Mutating a nanobody against an MmcQ/YjbR family protein

The target was an MmcQ/YjbR family DNA-binding protein from a Dehalococcoidia bacterium, possibly a single domain of it: MNEMPPLLERIQAYAAGFEGAWPDNPWDHLDPVYKLANQRIFVFTGRTEDGGATVTVKLGKEAAEEAKLLPFVITAPYIGRHGWVMATVRNEAELDIVLPWIKRSYELVAPQPRSRPRARG

The starting nanobody (each chain is numbered sequentially): QVQLQESGGGLVQPGGSLRLSCAASGSGFRVLDMGWYRQVPGKERELVATISIGGRTNFADSARGRFTISRGNAKNTVYLQMNNLKPEDTAVYYCWSISIGRNVDLTWGQGTQVTVSS

In silico complex, binder last:
């Protein structure tokens, strides 16, 4: 392989673009996770040995069951019961499906704004 | 929320040993992966060792053969046994964990100083 798959770089750039998102990498040779609110992971990124880009995201239980009907999507190891799936992305069509899932995961993980109390003076 | 507390750092002579501990605490969570990084002031953090929930370990080349990593019986504590310490092992050692509760969290500890000098 003479170059990095452009799909993984595009996934990582997309994840990094969300407000409040930042990368962290506790493993030396793995690709980063993206975090919110100091600790909360909303996406894991990675790669397979044969060059596929992996994306692990939270979709919620119902959407996760629907997503797993796709042949490139499996239950996420250890966290799947919490509505997480893992996709292996190898082409543009799969990327187009997964990018909105990253956005969905960001929205599900993001802190809900507290209702602002209305000051009555 | 998961909090991490490291302990076991200190001053040791070259060739000596130290055992670092890191305990994850909180409620409503299960710890998945844990590991250790170290940082020399003015330099980037570097990986030392990792251990998965299944017990699989990985080590940086600088640590391989001298350090071992293990977990306590409840899997909420990670230990780093450091043998044959060298001056270049002097650093602040940070533990990290990935845990699952309401959210999936990646948490870093506050760090513990290890100093190897004669």

All structures and outcomes here were computed rather than measured, so every statement about binding is a prediction from a modeled interface.

1. Asp33→Val/Ile100→Glu/Leu106→Glu, made in the starting nanobody, was expected to hurt binding severely. Originally, the binder's Asp33 in CDR1 hydrogen-bonded to target Trp27, and Ile100 in CDR3 rested against target Ile79 and His82. Leu106, also in CDR3, nestled among the target's Asp24, Pro26, Lys35 and Ile41. The variant could not be placed reliably on the target. Losing a hydrogen bond and charging two hydrophobic positions were all plausible costs, but their shares could not be separated.

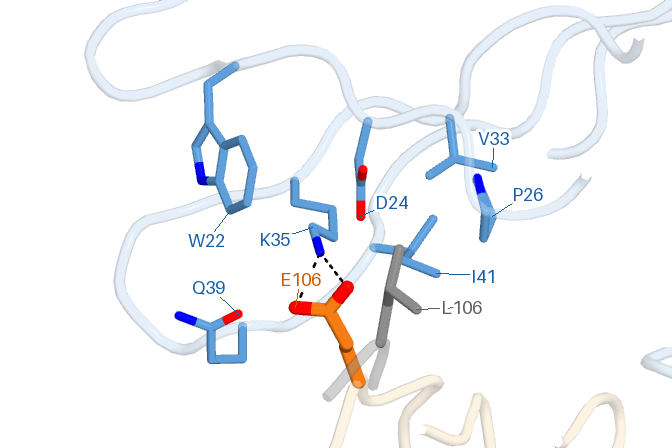
Leu106→Glu is shown with the old side chain in gray, the new one in orange and target residues, including Asp24, Pro26, Lys35 and Ile41, in blue. The close-ups each come from a single predicted structure, whose polar contacts are dashed; the text goes by what most predictions agree on, which may be fewer bonds.

2. Asp105→Ile, a single mutation in CDR3, was expected to hurt. The aspartate had lain against target Gln39, and isoleucine reached both Gln39 and Arg40. Two hydrogen bonds also appeared elsewhere, from binder Tyr37 to the backbone of target Asp28 and from the backbone of binder Arg102 to target Lys58. These gains did not explain the setback, a reminder that more contacts need not mean better predicted binding.

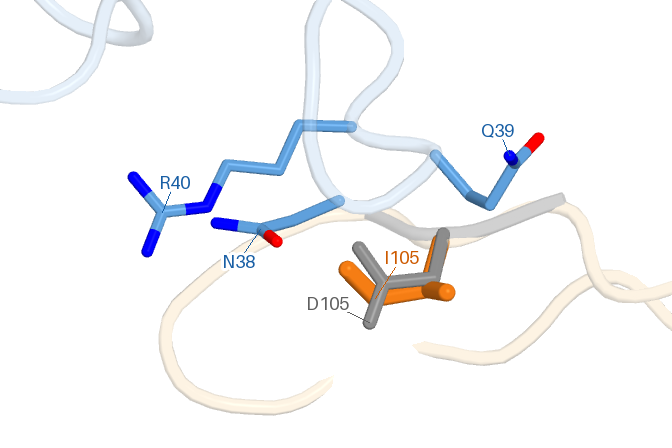
Asp105→Ile is shown beside target Asn38, Gln39 and Arg40.

3. The combination Asn103→Tyr/Asp105→Met/Leu106→His was expected to hurt greatly. In the running best, still the starting design, Asn103 touched target Arg40, Asp105 touched target Gln39, and the backbone of Leu106 hydrogen-bonded to target Lys35 and Gln39. No trustworthy bound arrangement emerged for the variant. A polar histidine may have been a poor match for the leucine's site, although the other two mutations could also have contributed.

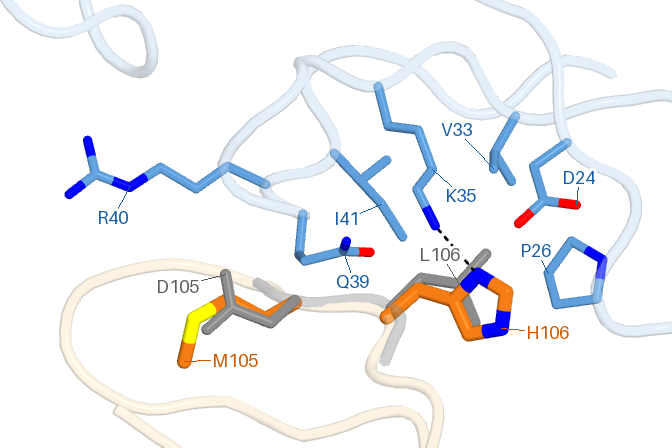
Leu106→His and Asp105→Met appear with target residues including Pro26, Lys35, Gln39, Arg40 and Ile41.

4. With Asp105→Thr, the change was again expected to hurt. Threonine, like isoleucine, kept the contact with target Gln39 and added one with Arg40. A small polar side chain thus shared the outcome of a hydrophobic one, and the contacts again offered no clear reason.

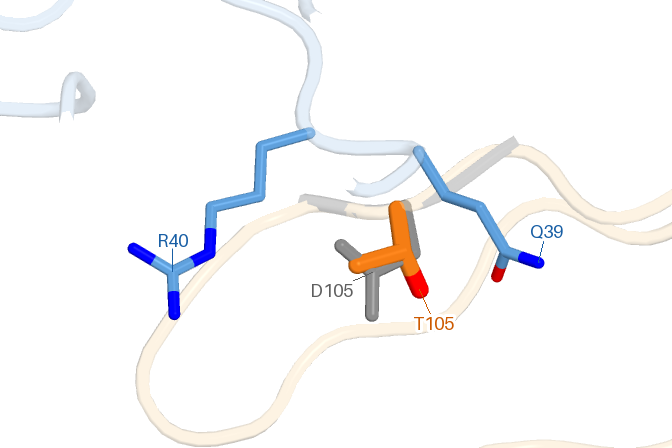
Asp105→Thr is drawn next to target Gln39 and Arg40.

5. Gly101→Ile/Val104→Ala was expected to hurt by a wide margin. The binder's Gly101 had only grazed target His82, whereas Val104 sat in a hydrophobic patch formed by target Ile41, Phe44, Ile79 and Trp84 and paired its backbone with that of Ile41. The variant's position on the target was too uncertain to read. Alanine probably left the patch underfilled, and replacing a flexible glycine may also have strained the loop.

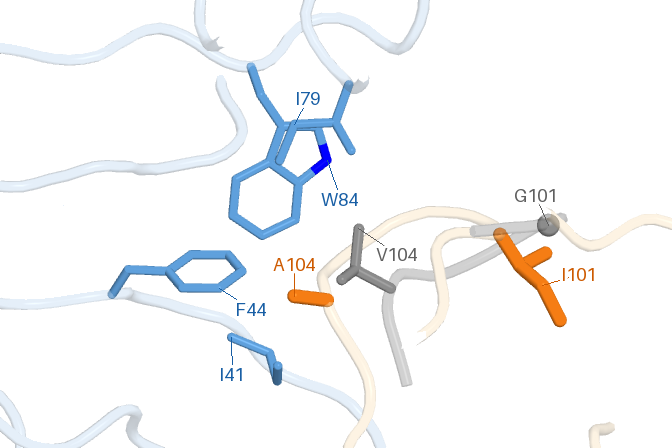
Val104→Ala and Gly101→Ile are overlaid on the earlier design's pose, with target Ile41, Phe44, Ile79 and Trp84.

6. Together, Asp33→Ile/Ile100→Trp/Gly101→Tyr were expected to hurt badly. The model found no dependable way to seat this variant, so only the old contacts could guide interpretation. Isoleucine lacked the polar group with which Asp33 had bonded to target Trp27. Two adjacent aromatic rings may also have been too bulky for the part of CDR3 facing target Ile79 and His82.

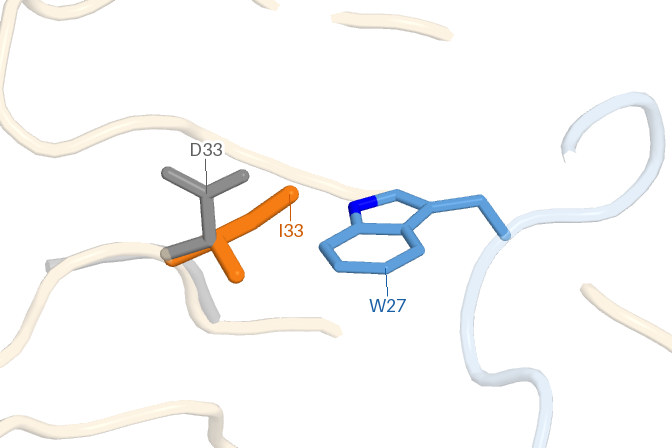
Asp33→Ile is superimposed on the earlier design's pose beside target Trp27.

7. For Trp96→Leu/Asn103→Val, the expectation was that it would hurt a great deal. The binder's Trp96, at the start of CDR3, had pressed against target Pro26 and Trp27 and hydrogen-bonded to the Pro26 backbone, while Asn103 met target Arg40. No reliable complex was obtained. Leucine has neither the broad face nor the hydrogen-bond donor of an indole ring, which made it a reasonable suspect, though it was not tested alone.

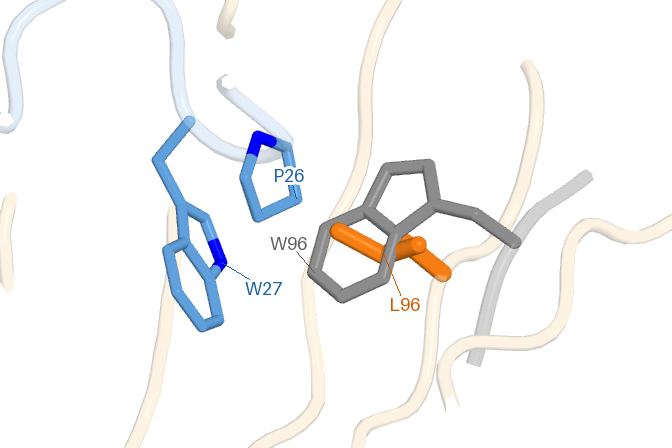
Trp96→Leu is shown with target Pro26 and Trp27.

8. Asp33→Leu/Gly101→Tyr was expected to hurt heavily. Like variant 6, it removed the carboxylate that bonded to target Trp27, put a large ring where glycine had skimmed target His82, and left the binding mode unresolved. Binder Ile100 was intact this time, so changes at positions 33 and 101 were enough for a large predicted loss.

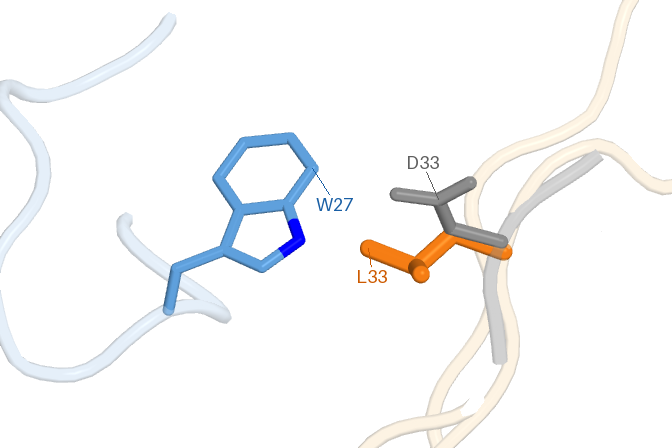
Asp33→Leu is laid onto the earlier design's pose next to target Trp27.

9. On its own, Leu106→Arg was expected to hurt severely. Leucine had fitted between target Asp24, Pro26, Lys35 and Ile41, and with arginine the nanobody could no longer be positioned with confidence. The nearby Asp24 might have seemed to invite a positive charge. The result suggested instead that the site preferred a compact nonpolar group, suited to the proline ring, the isoleucine and the hydrocarbon stem of the lysine.

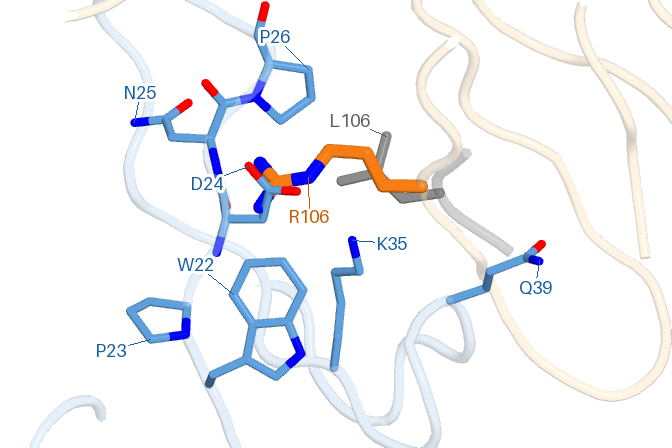
Leu106→Arg is overlaid on the earlier design's pose among target residues including Asp24, Pro26, Lys35 and Gln39.

10. Arg30→Glu/Asn103→Phe was expected to help, and the variant became the running best. Arg30 in CDR1 had had no stable partner, whereas glutamate formed a salt bridge with target Arg81. Phenylalanine at 103 retained the contact with target Arg40 and extended to Val109 on a target helix. Better charge matching and added hydrophobic contact were both credible reasons, and neither was isolated. The backbone of binder Arg102 also bonded to target Lys58, although that bond had accompanied a loss in variant 2.

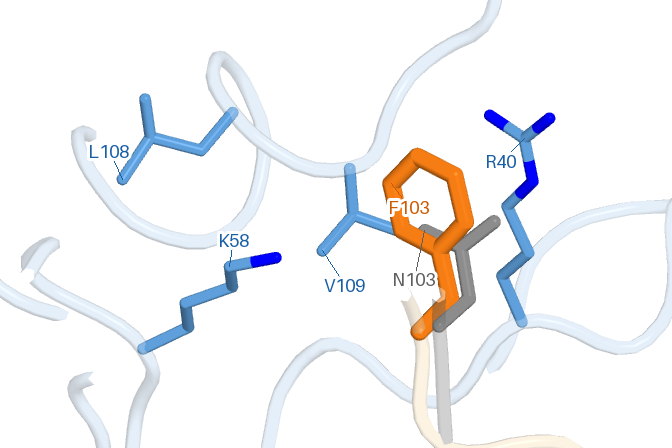
Asn103→Phe is drawn with target Arg40, Lys58, Leu108 and Val109.

11. Added to that design, Ile100→Val/Arg102→Asp/Asp105→Tyr was expected to help further, and all three mutations were carried forward. Valine kept the contacts with target Ile79 and His82, and Asp102 kept the backbone hydrogen bond to target Lys58. Tyrosine lay against target Gln39 and Arg40, which Asp105 had only brushed in the previous running best. The ring may have covered those long side chains better, and an acidic residue may have been more comfortable than arginine near Lys58.

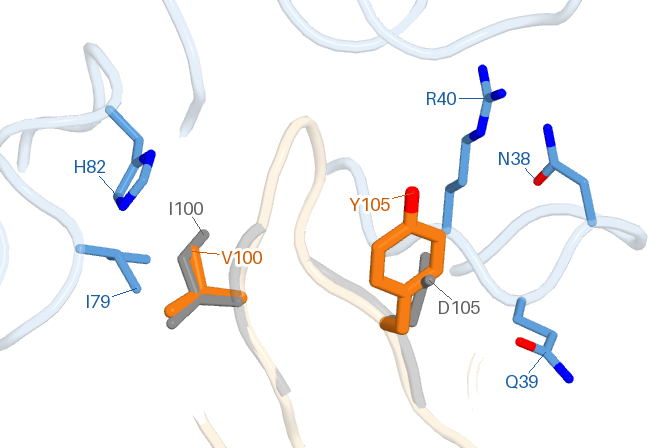
Asp105→Tyr and Ile100→Val appear with target Asn38, Gln39, Arg40, Ile79 and His82.

12. Val100→Ala/Tyr105→Thr was expected neither to help nor to hurt appreciably, and the running best stayed. Alanine scarcely reached target Ile79 and His82, while threonine still met target Gln39 and Arg40. Packing was also lost between binder Asp33 and target Trp27, and between binder Val104 and target Ile41. Positions 100 and 105 apparently tolerated smaller residues in this setting, which cautioned against crediting tyrosine alone for the preceding gain.

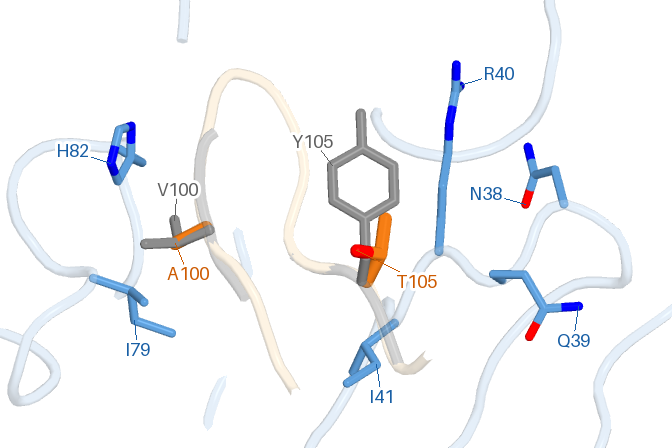
Tyr105→Thr and Val100→Ala are shown with target residues including Gln39, Arg40, Ile79 and His82.

13. The pair Tyr105→Leu/Leu106→Gln was expected to hurt greatly. Leucine at 105 preserved the contacts with target Gln39 and Arg40. Glutamine at 106 kept the backbone pairing with target Gln39 and hydrogen-bonded to Lys35, but its packing shrank to Pro26 alone. Nearby, binder Trp108 lost its hydrogen bond to target Asp24 and its contact with Pro26. The likeliest reading was that a new polar bond could not repay the loss of a snug hydrophobic fit.

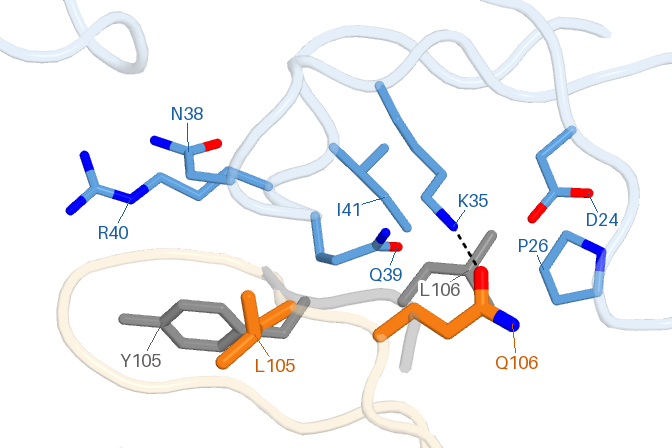
Leu106→Gln and Tyr105→Leu are drawn among target residues including Asp24, Pro26, Lys35, Gln39 and Arg40.

14. Ile98→Val was expected to help, and it joined the running best. This CDR3 position leaned on target Trp27 both before and after losing a carbon atom. Elsewhere, the binder's framework Tyr37 gained a hydrogen bond to the backbone of target Pro26. The smaller side chain may have let that target loop settle more favorably against the nanobody.

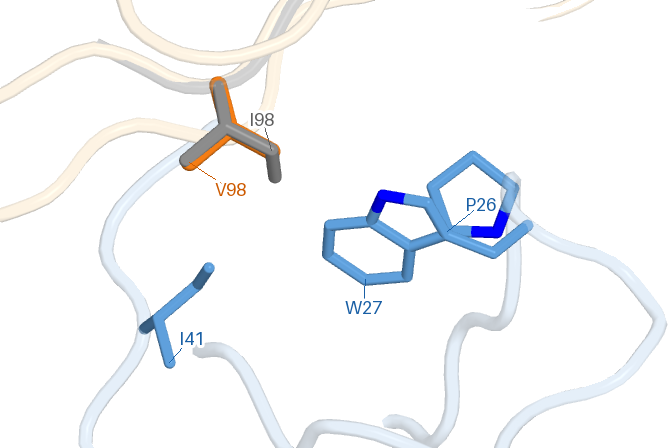
Ile98→Val is shown beside target Pro26, Trp27 and Ile41.

15. Relative to the new running best, Gly101→Gln/Tyr105→Trp was expected to hurt. By this stage the backbone of binder Gly101 hydrogen-bonded to target His82, and glutamine kept that bond. Tryptophan touched target Gln39 and Arg40 just as tyrosine had. With the partners unchanged, the contacts left the decline unexplained.

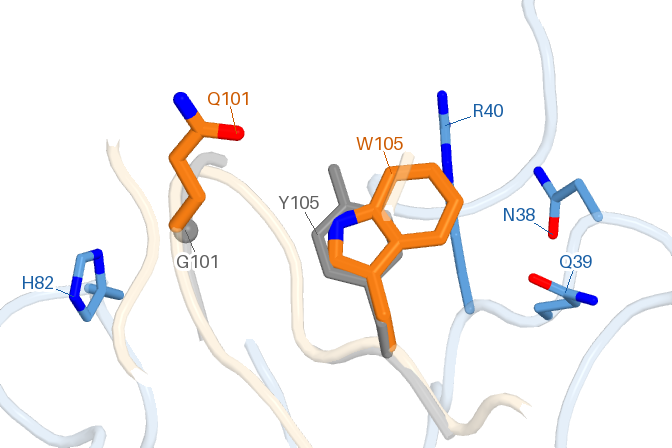
Tyr105→Trp and Gly101→Gln appear with target Asn38, Gln39, Arg40 and His82.

16. The lone mutation Asp33→Pro was expected to hurt sharply. Proline made contact with target Trp27 but could not reproduce the aspartate's hydrogen bond to it. Proline may also have constrained the backbone, but the missing bond was a feature shared with the valine, isoleucine and leucine variants at this position. Nonpolar contact with the tryptophan seemed to be no substitute.

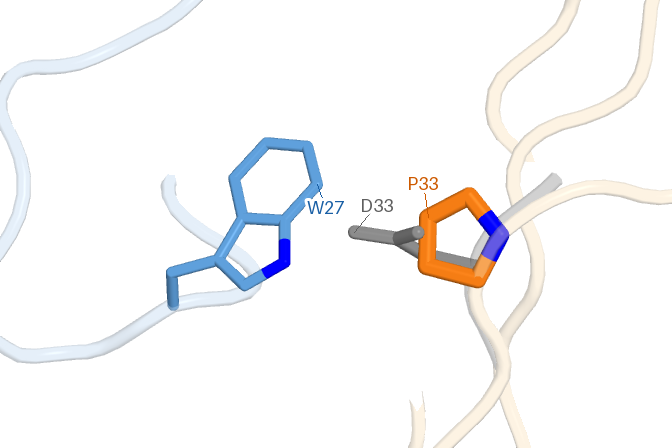
Asp33→Pro is drawn next to target Trp27.

17. Glu30→Asp/Asp33→Gly was also expected to hurt severely. The shorter acid at position 30 still formed the salt bridge with target Arg81, but glycine at 33 made no lasting contact with the target. Binder Thr50 came to rest against target Trp27, and binder Gly101 lost its backbone bond to target His82. Because the salt bridge survived, removal of Asp33 was the more probable cause.

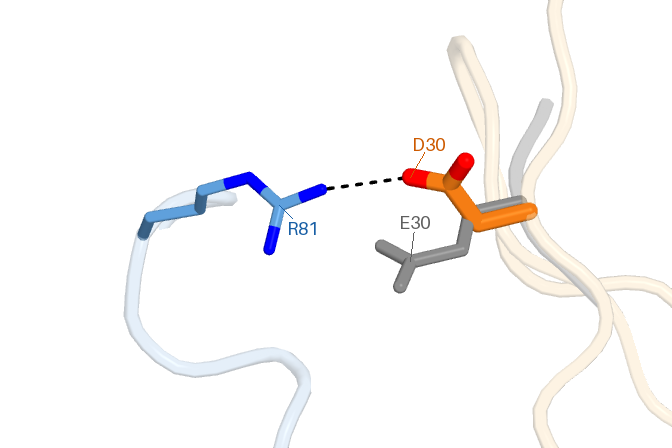
Glu30→Asp is shown with target Arg81.

18. In combination, Gly101→Gln/Leu106→Phe were expected to hurt by a large amount. Glutamine now only brushed target His82, without the backbone hydrogen bond. Phenylalanine retained all of the leucine's partners, yet binder Trp108 lost its contact with target Pro26. The larger ring may have crowded its neighbor, suggesting that size mattered at 106 as well as hydrophobicity. Gln101 had also appeared in the unfavorable variant 15, however, and could have shared the blame.

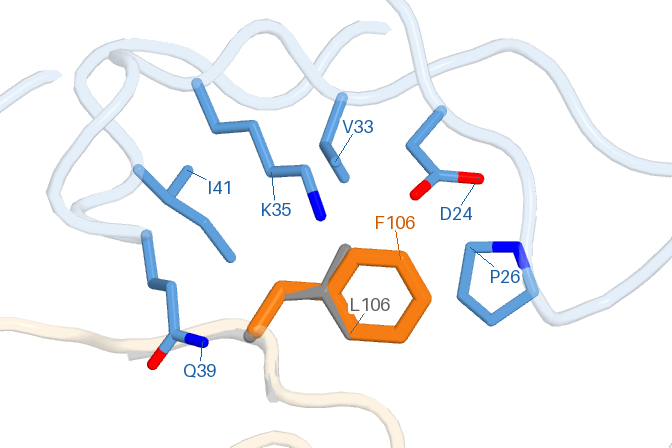
Leu106→Phe is drawn among target Asp24, Pro26, Val33, Lys35, Gln39 and Ile41.

The best design overall was variant 14, which carried Arg30→Glu/Ile98→Val/Ile100→Val/Arg102→Asp/Asn103→Phe/Asp105→Tyr and was predicted to bind far better than the starting nanobody.

Its sequence was: QVQLQESGGGLVQPGGSLRLSCAASGSGFEVLDMGWYRQVPGKERELVATISIGGRTNFADSARGRFTISRGNAKNTVYLQMNNLKPEDTAVYYCWSVSVGDFVYLTWGQGTQVTVSS

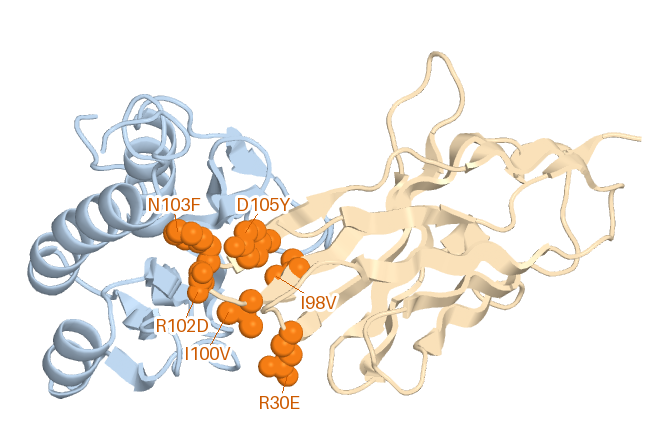
The whole final complex is shown with the target in pale blue, the binder in pale orange and the side chains that differ from the start as orange spheres.

The predictions favored a binder that held the target's Pro26–Trp27 loop and paired its CDR3 backbone with the target strand at Gln39 and Ile41. The clearest preferences, each supported by a single mutation, were Asp33 to hydrogen-bond with target Trp27, Leu106 to fill the site beside target Pro26 and Ile41, and the smaller Val98 against Trp27. The binder's aromatic Trp96 and hydrophobic Val104 also looked worth keeping, though each was changed only alongside another residue. Framework Tyr37 and Trp108 supplied further hydrogen bonds and were never varied.

Around that core, the predictions favored, as groups of mutations, an acid at binder position 30 facing target Arg81 with phenylalanine at 103 reaching target Val109, and then Val100 with Asp102 and Tyr105. Positions 100 and 105 allowed some variation, depending on the accompanying residues. The predictions disfavored nonpolar residues or glycine at 33, charged, polar or bulkier residues at 106, and every combination that replaced Gly101.